# A nanobody against tubulin-specific chaperone A

The target was tubulin-specific chaperone A from Araneus ventricosus.

Target sequence: MPVDSKLLKKQRKSFRTSFTVCAKKIEDELIKKAPQLNKLSILKSQIRDKFARLETCQAEISNLILKVEDAEQAYEEDFLSAEKYRDNYIELCSQIEQMCLKDSSTKDLSEKRI

Starting nanobody, numbered sequentially along the chain: DVQLVESGGGLVQAGGSLRLSCAASGFTFSHLPSYWGRQAPGKGREWVSDINGDGTTAYYASSVKGRFTISRDNAKNTLYLQMNNLKPEDTALYYCVKFYHERGRLRKVWGQGTQVTVSS

Computed backbone of the complex, before any changes:
């Protein structure tokens, strides 16, 4: 009642676009023959900030949806849509961390053998 | 045979503390991010906190920042949530979400949850 849900959904669309642009940059870097770890580290920090902002907005929208009568189906559809962004965020962060572990393990193994 | 079991919930007076645990079995539990969520009566599911794969970086919802601490023990496949200075509004079903890889795909599993009830 106090907050315009149309305005919040416009804001969420902007945050989702900003998130998706950053996610694409990460995906494009990860498929290179020699991904730059410093670039991935910066992009990871950026996508974490974008995700946090998106989640704050998502929580407000979710609570507004539930205040409307007969909201169960609308809430479930919105929740599943938001879950795709959560899954993508987790997957990309995991892939960056795996890339960093692989490089660190290779360096450590090489040093120990020498 | 992937299972998550939350524990540590219960009835506690306002100002009290509880420590929740989320133990995983049936898959190789490694350095993947994990999170706690909660669902209060009549409200939507709310993200509470997440933690990165090695446990060095954690994020919190503003409603719990400074009172809750997420941690993990990867050797035990277990995620924790230390909850201090509990308030009646923290009353909810608390659940964990964990991720794992199955044949190269990212999958997730949710626990059934553990009830936390905070009396005034």
């Amino acid at each position: 009642m106090p907050v315009d849900s149309k305005l919040l959904k416009k804001q969420r669309k902007s945050f989702r676009t900003s998130f998706t642009v950053c996610a694409k940059k990460i995906e494009d870097e990860l498929i290179k023959k020699a991904p730059q770890l410093n670039k991935l580290s910066i992009l990871k920090s950026q996508i974490r900030d974008k995700f946090a902002r998106l989640e704050t907005c998502q929580a407000e929208i979710s609570n507004l949806i539930l205040k409307v009568e007969d909201a169960e189906q609308a809430y479930e559809e919105d929740f599943l849509s938001a879950e795709k962004y959560r899954d993508n965020y987790i997957e990309l962060c995991s892939q960056i961390e795996q890339m960093c572990l692989k490089d660190s393990s290779t360096k450590d193994l090489s040093e120990k053998r020498i | 045979d992937v299972q998550l079991v939350e524990s540590g919930g219960g009835l506690v007076q306002a100002g009290g503390s509880l420590r929740l645990s989320c133990a995983a079995s049936g898959f190789t539990f490694s350095h993947l991010p994990s999170y706690w969520g909660r669902q209060a009566p009549g409200k939507g599911r709310e993200w509470v906190s997440d933690i990165n794969g090695d446990g060095t970086t954690a994020y919190y919802a503003s409603s719990v920042k400074g009172r809750f601490t997420i941690s993990r023990d990867n050797a035990k496949n277990t995620l924790y949530l230390q909850m201090n200075n509990l308030k009646p509004e923290d009353t909810a079903l608390y659940y964990c979400v964990k991720f794992y890889h199955e044949r190269g795909r990212l999958r997730k599993v949710w626990g059934q949850g553990t009830q936390v009830t905070v009396s005034s």

All structures and outcomes below were computed predictions, and none was confirmed by experiment.

## CDR2 position 59 and target R48

The first trial changed Y to F at position 59 of the binder and was predicted to be harmless. Y59 had rested against target R48 and A52. The phenylalanine variant could not be placed reliably, but the tie suggested that the hydroxyl contributed little. The starting design remained the template, the best design so far and the basis for the next trial.

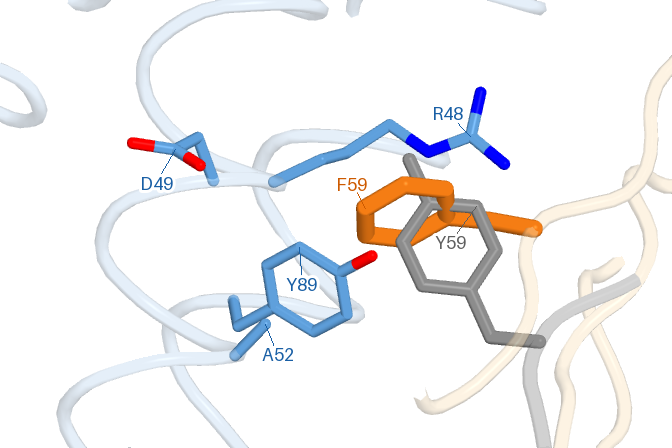
Y to F at position 59, with the old side chain in gray, the new one in orange and target R48, D49, A52 and Y89 in blue. Throughout, dashed lines are the polar contacts of just the one model drawn; only those that persist from model to model count as bonds in the text.

With Y to H at position 59, the second trial scored below the template. Histidine is smaller and more polar than tyrosine and may have covered target R48 and A52 less well, although no dependable pose showed this.

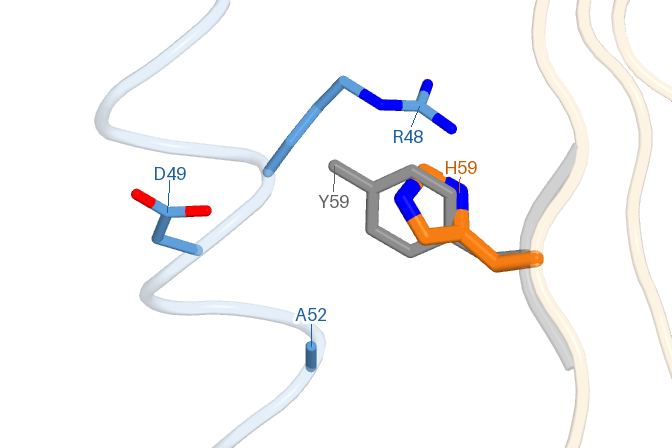
Y to H at position 59, laid onto the template's pose beside target R48, D49 and A52.

The third trial, Y to Q at position 59, underperformed in silico. A flexible amide replaced the ring that had lain against target R48 and A52, and its placement was uncertain. In this template, a six-membered aromatic ring seemed to suit the alanine methyl group and the long arginine side chain better.

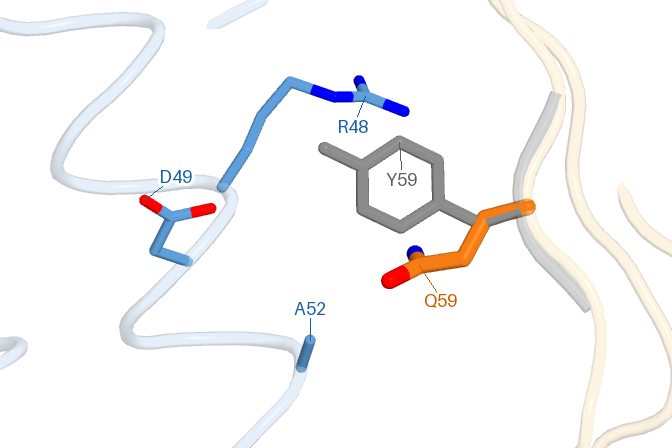
Y to Q at position 59, overlaid on the template's pose near target R48, D49 and A52.

## The CDR1 and CDR2 surface

The fourth trial combined Y to E at position 35 with Y to R at position 59, and predicted affinity was lower. Binder Y35 had only grazed target E83 and R86. The substitutions risked putting like charges near target E83 and R48, respectively, but the pose was unreliable and their effects could not be separated.

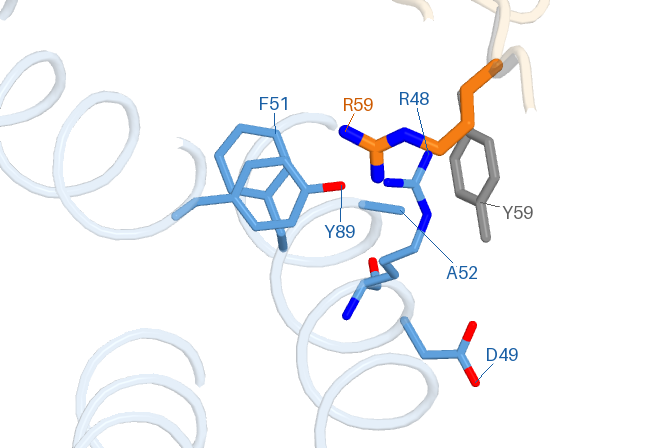
Y to R at position 59, laid onto the template's pose among target R48, D49, F51, A52 and Y89.

In the fifth trial, P to I at position 33, G to W at position 53 and K to R at position 108 together scored level with the template, which was retained. Binder P33 had leaned on target I90, G53 had brushed target E97, and K108 had formed salt bridges with target E83 and D87. Arginine preserved the positive charge, but without a trustworthy pose, tolerance could not be told from gains and losses cancelling.

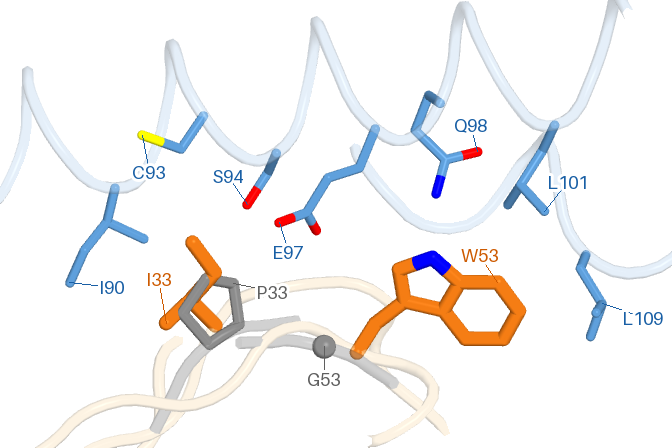
P to I at position 33 and G to W at position 53, near target I90, C93, S94, E97 and Q98.

T to W at position 57, the sixth trial, was predicted to be harmful. Threonine had made only marginal contact with target R48. The large indole may have been hard to accommodate there, though its contacts could not be established.

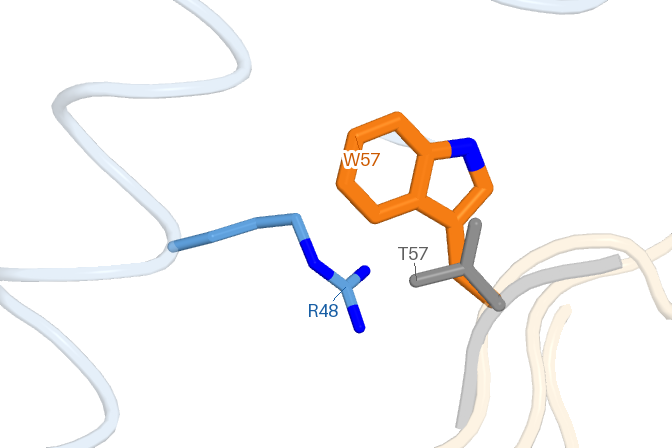
T to W at position 57, superimposed on the template's pose beside target R48.

The seventh trial paired Y to F at position 35 with Y to N at position 59 and scored below the template. No reliable pose emerged. Losing the ring over target R48 and A52 fitted the earlier results at position 59, but the missing hydroxyl at position 35 could also have mattered.

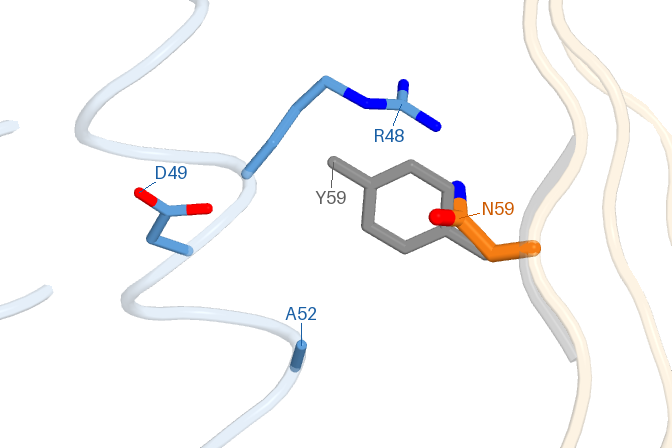
Y to N at position 59, laid onto the template's pose near target R48, D49 and A52.

The eighth trial made Y to E at position 35 alone, and it underperformed in silico. This substitution could therefore have sufficed for the loss in the fourth trial. Tyrosine's faint contacts with target E83 and R86 did not explain the sensitivity, and the glutamate could not be located with confidence.

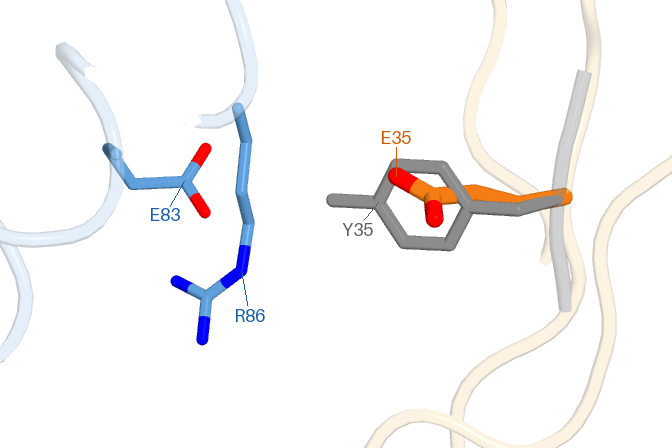
Y to E at position 35, overlaid on the template's pose beside target E83 and R86.

In the ninth trial, T to Q at position 57 was predicted to be helpful, and the variant became the template. Where threonine had skimmed target R48, glutamine formed a hydrogen bond to target K44. Its longer, slender side chain probably brought an acceptor within reach of the lysine. Framework residue W110 of the binder also gained contact with target E83.

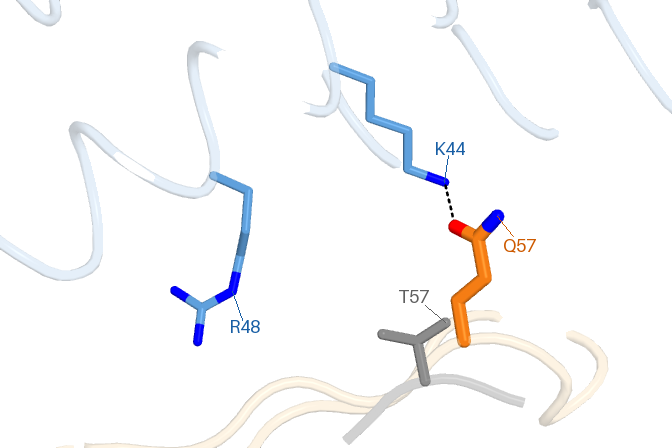
T to Q at position 57, with target K44 and R48.

## CDR3 and the helix bearing target D87, I90 and E91

The tenth trial introduced Y to L at position 35, F to I at position 99 and L to Y at position 106, and scored far below the template. Binder Y35 had lightly touched target E83 and I90, F99 had pressed against target I90, and L106 had lain against target E91. Removing aromatic surface around the isoleucine was a plausible cause, but the new pose was uncertain and no substitution was isolated.

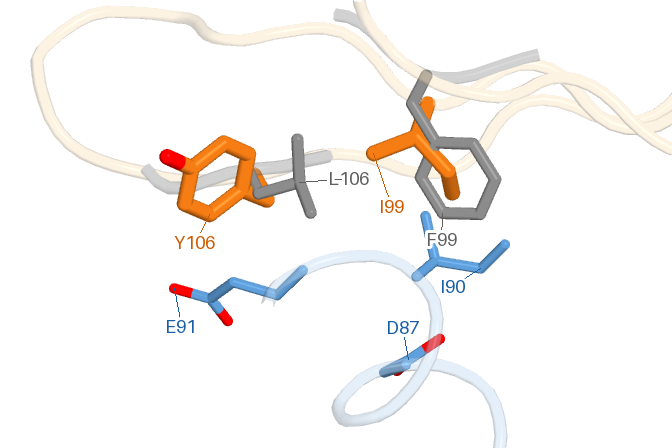
L to Y at position 106 and F to I at position 99, laid onto the template's pose near target D87, I90 and E91.

For H to E at position 101 with K to R at position 108, the eleventh trial, predicted affinity was lower. Binder H101 had lacked a steady partner, whereas K108 had paired with target E83 and D87. An added carboxylate may have been unwelcome near this acidic helix, although no firm pose supported that reading and the arginine could have contributed.

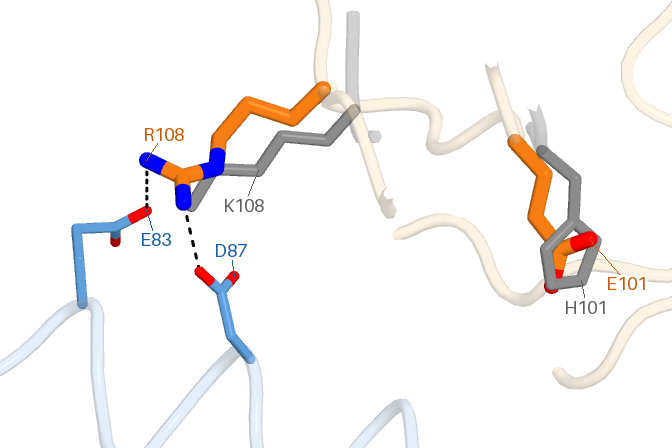
K to R at position 108 and H to E at position 101, with target E83 and D87.

The twelfth trial, L to R at position 106, outperformed the template in silico and was carried forward. Arginine kept leucine's packing against target E91 and added a salt bridge to it. The gain probably arose because its hydrocarbon stem could do the work of leucine while its charged tip complemented the carboxylate.

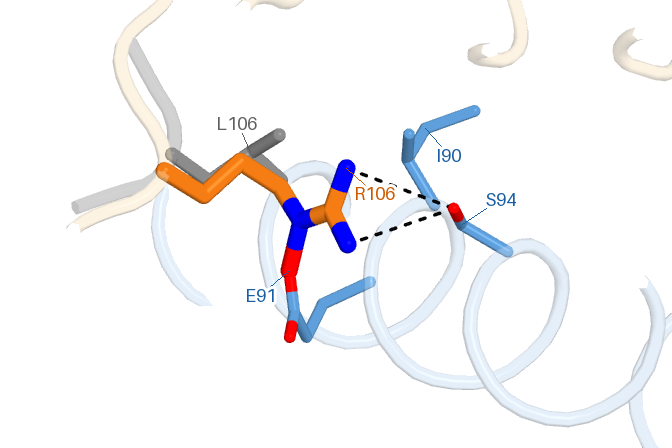
L to R at position 106, with target I90, E91 and S94.

## CDR1 and CDR2 between target K44 and E97

The thirteenth trial brought together P to Y at position 33, Q to E at position 57 and Y to Q at position 59. It scored above the template and replaced it. Proline had touched target I90 and S94, and tyrosine extended that coverage to C93 and E97. Binder E57 turned the hydrogen bond with target K44 into a salt bridge, though it sat near the like charge of target E97. Binder Q59 stayed against target R48 and formed hydrogen bonds to that residue's backbone and to target Y89.

Q59 alone had been predicted to be harmful in the starting design. Either its new surroundings suited it better, or the accompanying substitutions outweighed its cost.

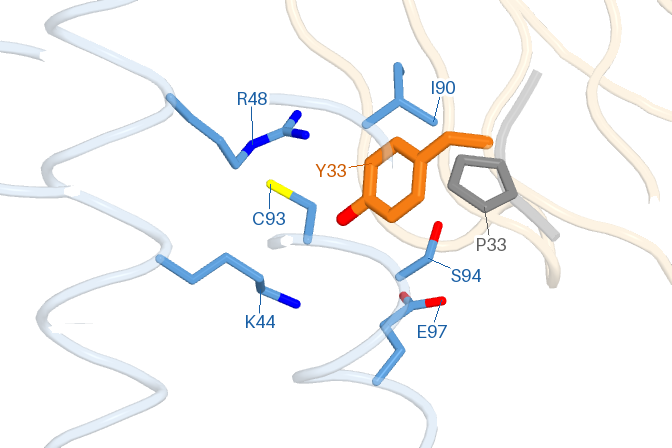
P to Y at position 33, with target K44, R48, I90, C93, S94 and E97.

The fourteenth trial made Y to P at position 33, Q to Y at position 59 and R to L at position 106, and predicted affinity was much lower. Proline no longer reached target C93 and E97, and leucine lost the salt bridge to target E91. Binder Y59 lay against target R48 and hydrogen-bonded to it, but lacked the bond to target Y89. A new salt bridge from binder E57 to target R48 evidently did not compensate. The removed residues appeared to matter as a group, and the template kept them.

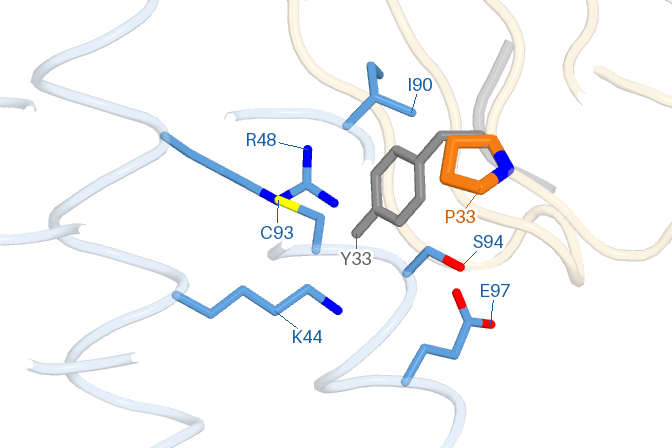
Y to P at position 33, with target K44, R48, I90, C93, S94 and E97.

Y to F at position 33 with E to G at position 57, the fifteenth trial, was predicted to be helpful, and both entered the template. F33 nestled among target R48, Y89, I90 and C93, with a backbone hydrogen bond to target E97. G57 gave up the salt bridge to target K44, but shed the charge near E97 and formed a backbone hydrogen bond with R48.

Elsewhere, binder L32 gained contact with target E97 and binder Y35 with target F51, while binder K43 moved from target N63 to L66. Backbone hydrogen bonds from binder G44 and R45 to target N63 and Y75, respectively, were lost. Better burial of the ring and relief of repulsion were both plausible causes of the gain, and the trial did not distinguish them.

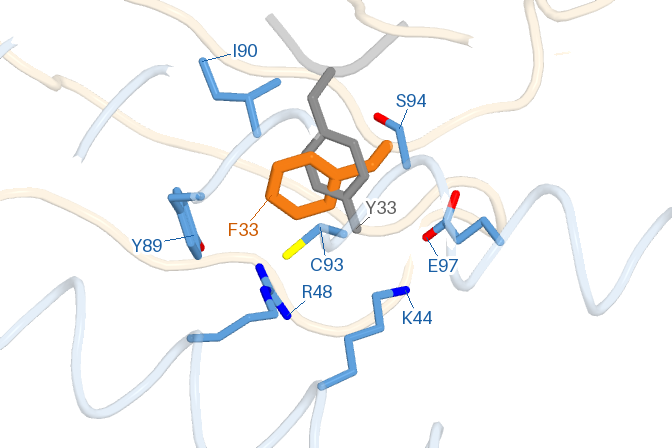
Y to F at position 33, with target K44, R48, Y89, I90, C93, S94 and E97.

## CDR1 and CDR3 around target Y89 and E91

The sixteenth trial combined Y to I at position 35, R to E at position 106 and K to H at position 108, and it greatly underperformed in silico. Isoleucine kept contact with target Y89 and I90 but lost F51. Binder E106 hydrogen-bonded to target Q95, yet confronted target E91 with a like charge. Binder H108 touched target D87 and E91 without lysine's salt bridge to D87.

The pose also shifted. Binder F33 left target I90 and gained packing against E97, which binder L32 no longer touched. A backbone hydrogen bond appeared between binder D50 and target R48, while one between binder R45 and target R86 vanished. Lost charge complementarity probably contributed, although the result belonged to the whole set.

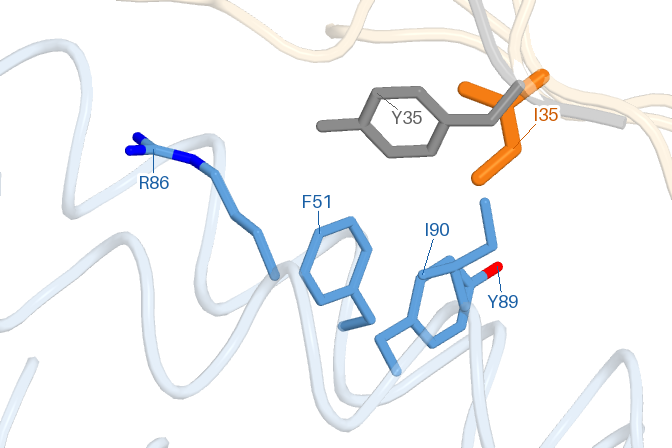
Y to I at position 35, with target F51, R86, Y89 and I90.

## The whole interface

The best design came from the fifteenth trial and differed from the start by F33, G57, Q59 and R106. It scored far above the starting nanobody, and its interface was predicted with confidence.

Final sequence: DVQLVESGGGLVQAGGSLRLSCAASGFTFSHLFSYWGRQAPGKGREWVSDINGDGTGAQYASSVKGRFTISRDNAKNTLYLQMNNLKPEDTALYYCVKFYHERGRRRKVWGQGTQVTVSS

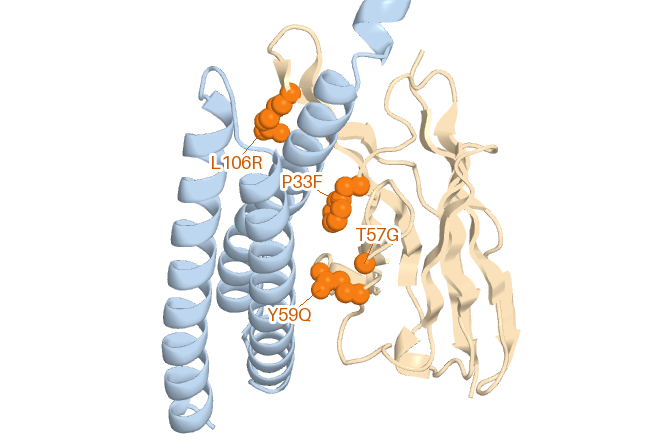
The final complex, with the target in pale blue, the binder in pale orange and side chains that differ from the start as orange spheres.

The predictions favored aromatic side chains around target Y89 and I90, supplied by binder F33, Y35 and F99. Beside these, they favored long, positively charged side chains, with binder R106 meeting target E91 and binder K108 meeting target D87. The benefit of R106 was shown by a single substitution, whereas support for F33, F99 and K108 came from contacts and combined changes.

Around target K44 and R48, the favored surface was polar, with binder D50 providing a salt bridge and N52, G57 and Q59 providing hydrogen bonds. Position 57 did well with glutamine or, alongside F33, with glycine. Position 59 preferred tyrosine or phenylalanine at the start, and glutamine was carried forward only in combination.

The predictions argued against tryptophan at binder position 57 and against replacing Y35, since every variant lacking that tyrosine scored lower. With less certainty, because the substitutions came in groups, they also disfavored acidic residues at positions 101 and 106, opposite the target's acidic helix.